The starting design is a nanobody directed at a bacterial DUF5348 domain-containing protein. It sits with its three binding loops, CDR1 to CDR3, gathered around a long target loop and the neighbouring strands.

Target sequence: MREGRLGYNCENGRYGLLSMDLWIDTEFHCGECMEVLVDDQWVKTRMEMNLAREWYLVGTPYCGDLEYVRARIPE

Starting design: QGQLVESGGGLVQPGGSLRLSCADAGSFFSSSSLAWYRQAPGKERELVARIFSNGRTNYADFVKGRFTISRDNAKSTLYLQMNSLKPEDTAMYYCARRWAGGFEVIYYWGQGTRVTVSA

Computed backbone of the complex, before any changes:
Amino acid sequence: MREGRLGYNCENGRYGLLSMDLWIDTEFHCGECMEVLVDDQWVKTRMEMNLAREWYLVGTPYCGDLEYVRARIPE
Amino acid sequence: QGQLVESGGGLVQPGGSLRLSCADAGSFFSSSSLAWYRQAPGKERELVARIFSNGRTNYADFVKGRFTISRDNAKSTLYLQMNSLKPEDTAMYYCARRWAGGFEVIYYWGQGTRVTVSA
């Protein structure tokens, strides 16, 4: 698993994954799956955008502003 | 899911201040997106302010710097500091917590606290 934090990428208008302030994935699309840390537990989720154009992570409390959410993806 | 309980409402003169509180007995408070909404009689419920898990905030245009949303994760409590109150701020104020469902964001609401601003 490649672990990092979500960050908003102004160049494409999507969240990506950063490790040590370097992009390891510059953009996630709707329907893309990942694991995110909710409190002390890794939770399987997927990136989506609602009709209000807010990004959210399905099955989690993370809605609207996902900056700094800890996330991980397969290598 | 826990229950949200608002407090701190009351009667205040124009130009006055109030601090609203919302206690959340639920899980995941520190990871949650939280908000204050208000509803005046005969009006639709409208967003006042929102605070995200990362601490960033978003305010409705009518707030114009008069209100401040904040959170205390150690006490699982959401706050709204309301300054320079106007009669048009008279409404029932609700706190809300959001949850990302499969196809929609689900809202959990408190019962509300009444704010009355009258000369």

Structures and binding outcomes alike are in silico predictions, not measurements. Residues are numbered sequentially along each chain, not by an antibody scheme.

CDR1 lies against the target's V38, D39 and Y62, while CDR2 covers its Y62, G64, D65 and E67. CDR3 follows the target from Y56 to C63 and also reaches its R46. The binder's R50 and R98 both form salt bridges with target E54.

The first change is S31I, in CDR1, where the serine hydrogen-bonds to target D39 and rests against Y62. For this variant, the predicted strength of binding grows. The isoleucine gives up the hydrogen bond but lies against the target's V38, P61 and Y62, suggesting that covering this nonpolar patch is worth more than the polar link. S31I enters the working design.

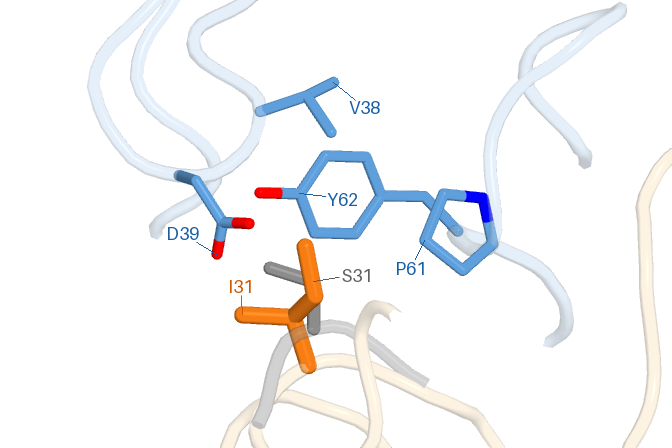
S31I is shown with the old side chain in gray, the new one in orange, and target residues V38, D39, P61 and Y62 in blue. Throughout, dashed lines are the polar contacts of just the one model drawn; some don't hold up in repeat predictions, and the text doesn't count them.

S53L/G101D alters a CDR2 serine that rests on target Y62 and a CDR3 glycine that grazes target Y56 and V58. When the pair is introduced, the modelled complex is far weaker. No reliable pose emerges, so contacts cannot explain the loss or assign it to either change. Neither is kept.

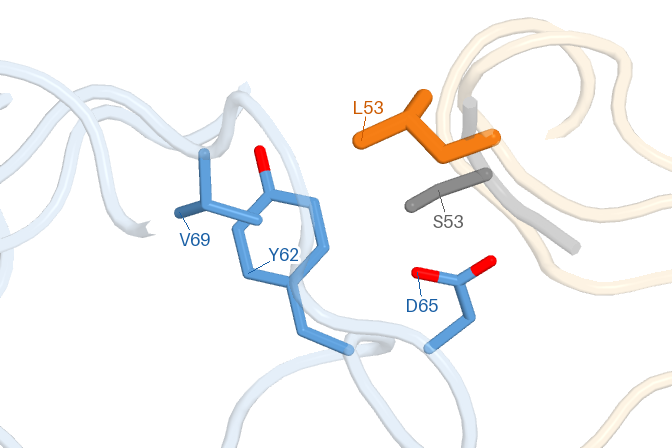
S53L is shown with target residues Y62, D65 and V69.

S53W/G102E replaces the same serine, along with a CDR3 glycine whose backbone hydrogen-bonds to target R46. This variant is predicted to bind the target better. W53 keeps the contact with target Y62, extends to Y68 and V69, and hydrogen-bonds to the backbone of D65 and E67. The binder's E102 retains the backbone bond to R46 and adds a salt bridge with it. Both the broad indole ring and the new charge pair plausibly help, though their shares cannot be separated. Both join the working design.

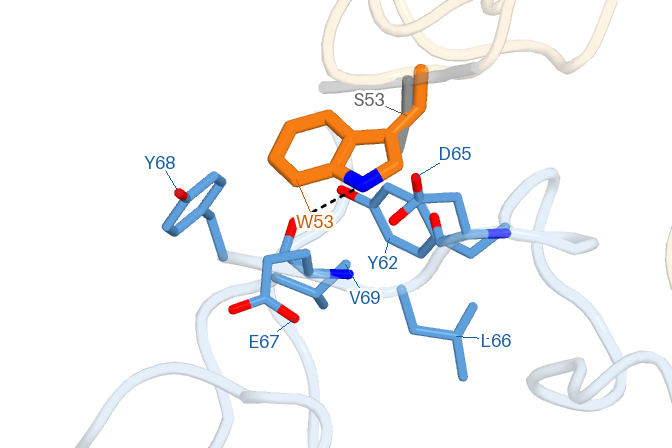
S53W is shown with target Y62 and the stretch from D65 to V69.

In N54I/W99H, the CDR2 asparagine being replaced hydrogen-bonds to target D65 and the backbone of E67, and the CDR3 tryptophan lies across target G59, T60 and P61. Once these changes are introduced, the nanobody is expected to become a much weaker binder. I54 meets target Y68 but loses the hydrogen bonds, and H99 holds only T60. Binder R56 also loses its packing on target E67, and binder E102 its backbone bond to R46. Either change could be responsible, and both are dropped.

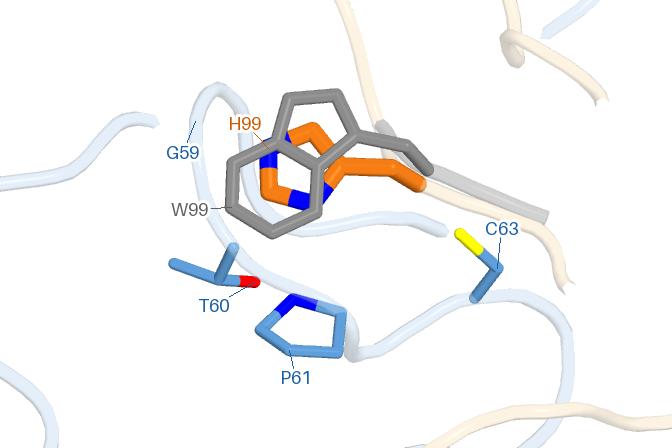
W99H is shown with target residues G59, T60, P61 and C63.

W99N changes only the tryptophan that covers target G59 to P61. Following this change, the complex shows greatly impaired binding in the prediction. The asparagine merely brushes the target's T60, P61 and C63, probably because a small polar side chain cannot supply the flat surface of an indole. W99 stays.

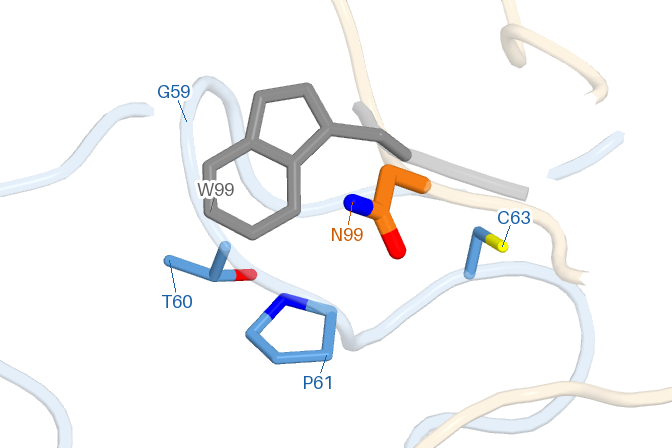
W99N is shown beside the target's G59, T60, P61 and C63.

W99F puts a different aromatic ring in place of the same tryptophan. The resulting binder is a far weaker predicted hit than the working design. Phenylalanine loses the packing along target G59 to P61 and only skims C63. Aromatic character alone therefore seems insufficient, and the size or shape of the indole is likely to matter. The change is discarded.

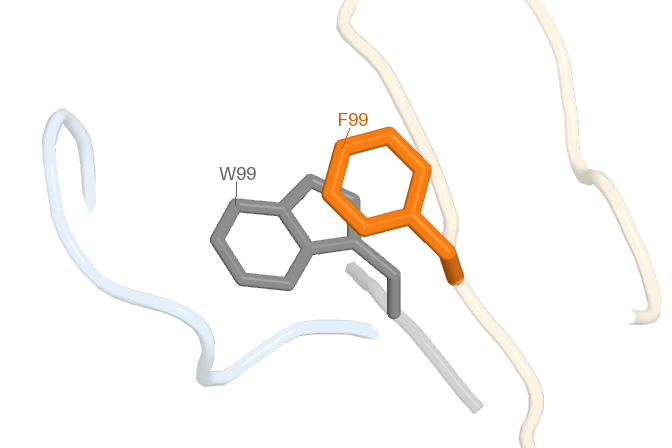
W99F is shown with the old binder laid onto the new pose.

S33Y/R98F replaces a CDR1 serine at the fringe of target P61 and C63, and the CDR3 arginine that pairs with target E54 and leans on C63. For this variant, the computed strength of binding shrinks. Y33 hydrogen-bonds to E54 and packs against C63, and binder V105 gains contact with target N50, but F98 hardly reaches C63. The new contacts may not repay the lost salt bridge, although neither change is tested alone. The working design is unchanged.

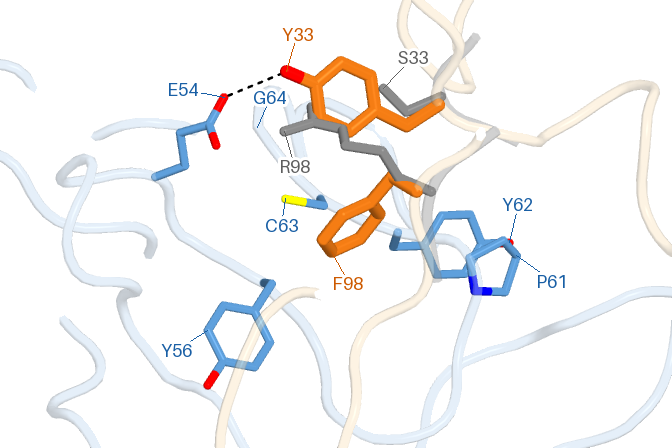
S33Y/R98F is shown with target residues E54, Y56 and P61 to G64.

G101D is now made by itself, at the glycine that lightly contacts target Y56 and V58. When it is introduced, the predicted complex is weaker. The aspartate touches the same residues just as lightly, so the contacts offer no explanation. Glycine may allow a backbone shape that CDR3 needs, and it is retained.

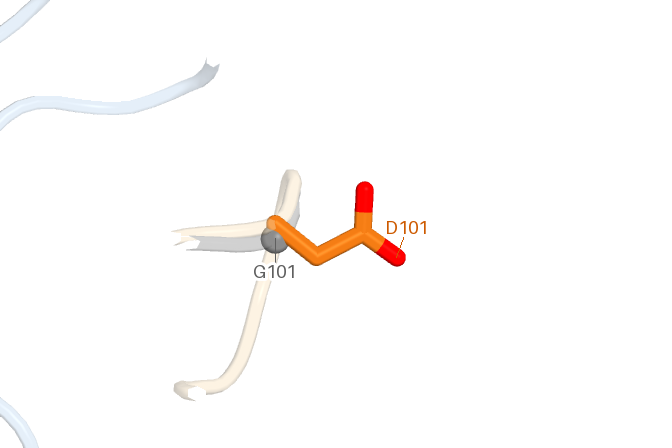
G101D is shown with no target residue close enough to be drawn.

W99G/F103I changes the tryptophan on target G59 to P61 together with a CDR3 phenylalanine whose backbone hydrogen-bonds to target Y56. The variant is predicted to bind far worse and is set aside. Its placement on the target is too uncertain for contacts to be read. Losing the indole is a plausible cause, given the other changes at position 99, but the effect of F103I is unknown.

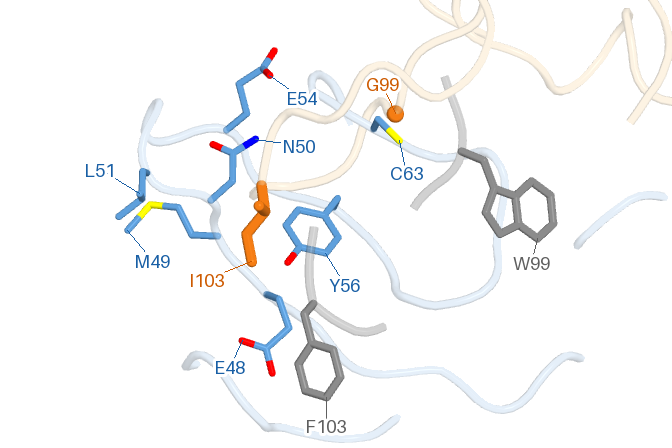
W99G/F103I is laid onto the earlier design's pose, with target residues including N50, E54, Y56 and C63.

E104S shortens a CDR3 glutamate that has only marginal contact with target Y56. Once it is introduced, the modelled binder is neither appreciably tighter nor weaker. The serine is just as marginal against Y56, which suggests that this side chain contributes little in this design. The working design keeps E104.

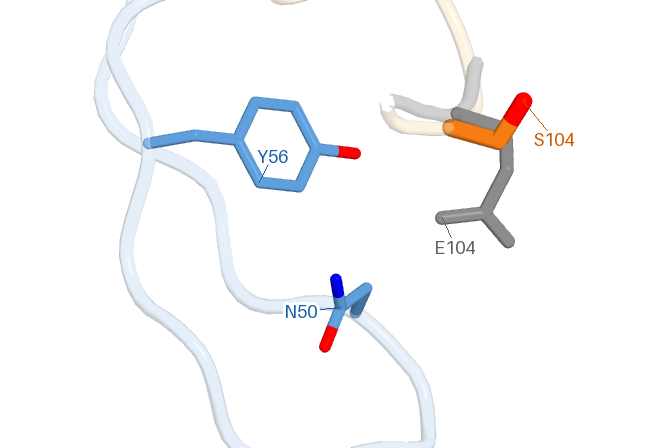
E104S is shown with target residues N50 and Y56.

F52Y adds a hydroxyl to the CDR2 ring lying on target G64 and D65. Following this change, the complex shows essentially unchanged predicted binding. Tyrosine covers the same residues, so the ring appears to do the work while the hydroxyl adds little. F52 remains.

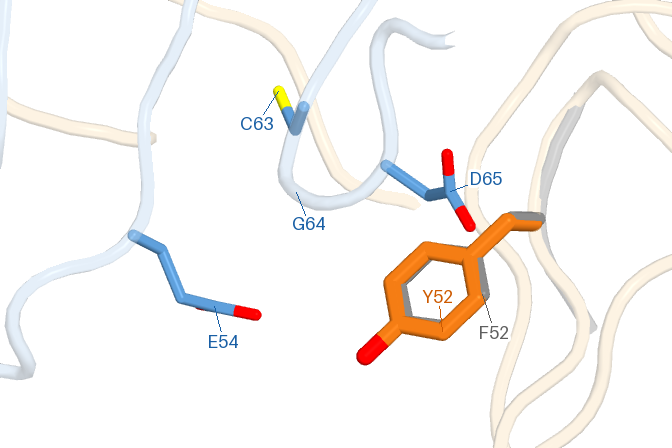
F52Y is shown with target residues E54, C63, G64 and D65.

W53M/R56Y acts within CDR2. The tryptophan spans target Y62, Y68 and V69 and bonds to the nearby backbone, while the arginine forms a salt bridge with target D65 and lies along E67. The binder with this pair is a much weaker computed hit than the working design. M53 keeps only Y62, the new tyrosine scarcely meets D65, and binder N54 loses its bond to the E67 backbone. Reduced packing and lost polar links probably combine, though the loss cannot be divided between the changes. Both are rejected.

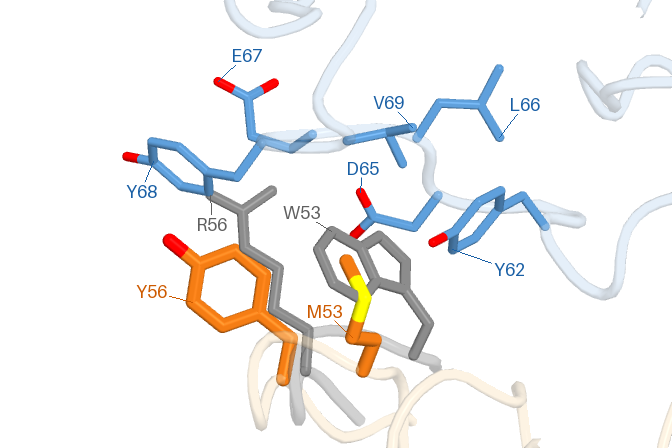
W53M/R56Y is shown with target Y62 and D65 to V69.

A100Q lengthens a CDR3 alanine that rests on target Y56 and whose backbone hydrogen-bonds to that of target G59 and T60. For this variant, the predicted strength of binding shrinks sharply. No dependable pose is found, so the new contacts are unknown. With the two backbones so close, there may be no room for glutamine. The working design keeps A100.

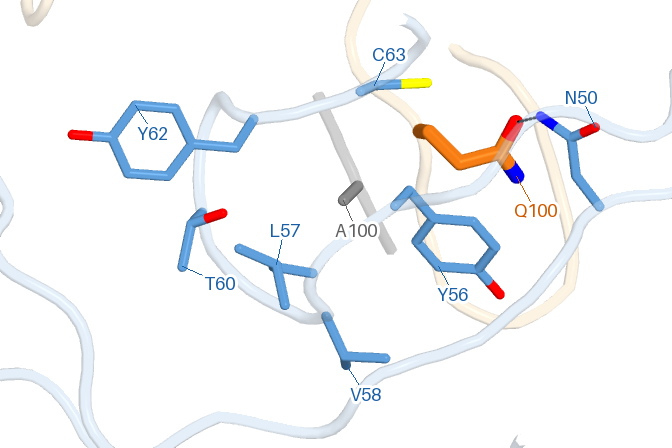
A100Q is shown with target residues N50, Y56 to V58, T60, Y62 and C63.

F28L replaces a CDR1 phenylalanine that, in the working design, sits against target V38, D39 and P61. When it is introduced, the modelled complex is tighter. Leucine keeps D39 and P61 but leaves V38, and elsewhere binder R56 gains a hydrogen bond to target Y68. The local contacts do not explain the gain, but leucine's shape may let the nanobody settle more favorably. F28L is carried forward.

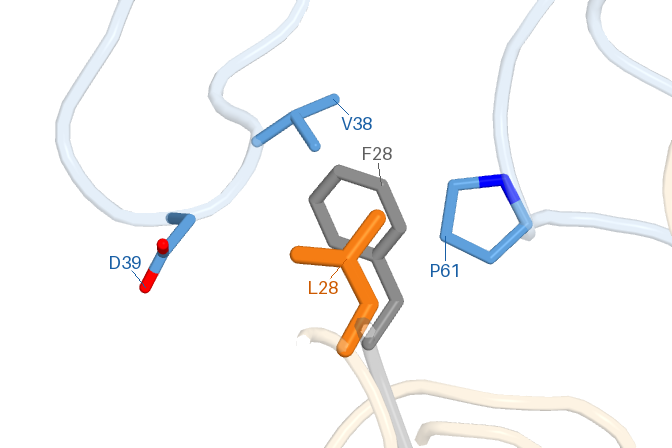
F28L is shown with target residues V38, D39 and P61.

L28V shortens the leucine now lying on target D39 and P61. This variant is predicted to bind the target worse. Valine reaches only P61, and the bond between binder R56 and target Y68 disappears. Valine is probably too short to span the patch, and L28 stays.

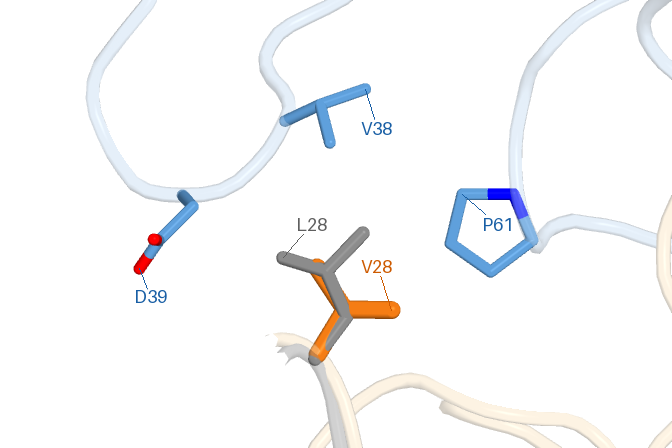
L28V is shown with target residues V38, D39 and P61.

N54H/R98W replaces the CDR2 asparagine bonded to target D65 and the E67 backbone, and the CDR3 arginine that pairs with target E54 and rests on C63. Once these changes are introduced, the nanobody is expected to become a far weaker binder. H54 still bonds to D65 and lies against D65, E67 and Y68, but loses the backbone bond, while W98 only grazes target P61 and C63. Binder I31 gains packing against target V38, and S33 a bond to the C63 backbone, but binder R56 loses target E67 and Y68, and V105 loses target Y56. The missing salt bridge is a plausible cause, as in S33Y/R98F, though N54H may contribute. Neither change is kept.

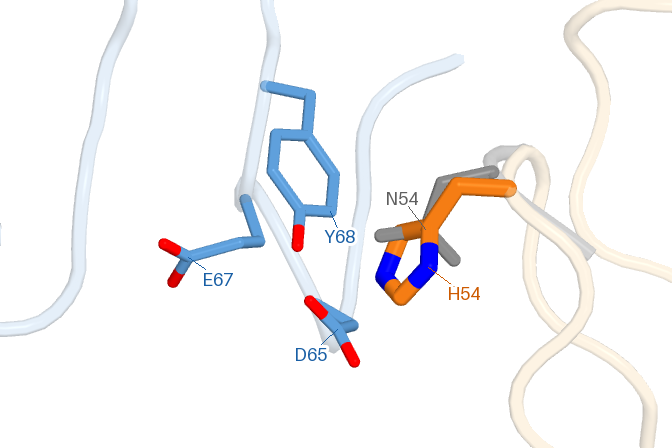
N54H is shown with target residues D65, E67 and Y68.

The best design overall carries F28L/S31I/S53W/G102E. It is predicted to bind far better than the starting design, with a confidently modelled interface.

Final design: QGQLVESGGGLVQPGGSLRLSCADAGSLFSISSLAWYRQAPGKERELVARIFWNGRTNYADFVKGRFTISRDNAKSTLYLQMNSLKPEDTAMYYCARRWAGEFEVIYYWGQGTRVTVSA

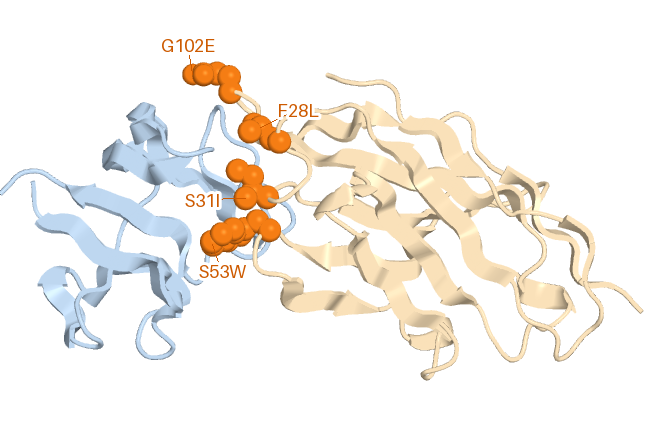
The final complex is shown with the target in pale blue, the binder in pale orange, and the side chains that differ from the start as orange spheres.

The predictions favor a binder that covers the target's loop from V58 to E67 with well-fitted side chains and pairs with the charges around it. The clearest preference is for tryptophan at binder position 99, across target G59 to P61, where even phenylalanine falls far short. Beside it, small residues are favored at positions 100 and 101, so glutamine at the first and aspartate at the second are best avoided. In CDR1, position 31 favors nonpolar isoleucine over serine, and position 28 favors leucine over both the larger phenylalanine and the shorter valine.

Paired changes give less certain support to tryptophan at binder position 53, glutamate at 102 facing target R46, hydrogen-bonding asparagine at 54, and arginines at 56 and 98 facing target D65 and E54, respectively. Every variant that trades one of those salt bridges for an aromatic ring is predicted to bind worse. There is more freedom at binder position 52, which accepts phenylalanine or tyrosine, and at 104, where serine does about as well as glutamate, although E104 hydrogen-bonds to target N50 in the final model.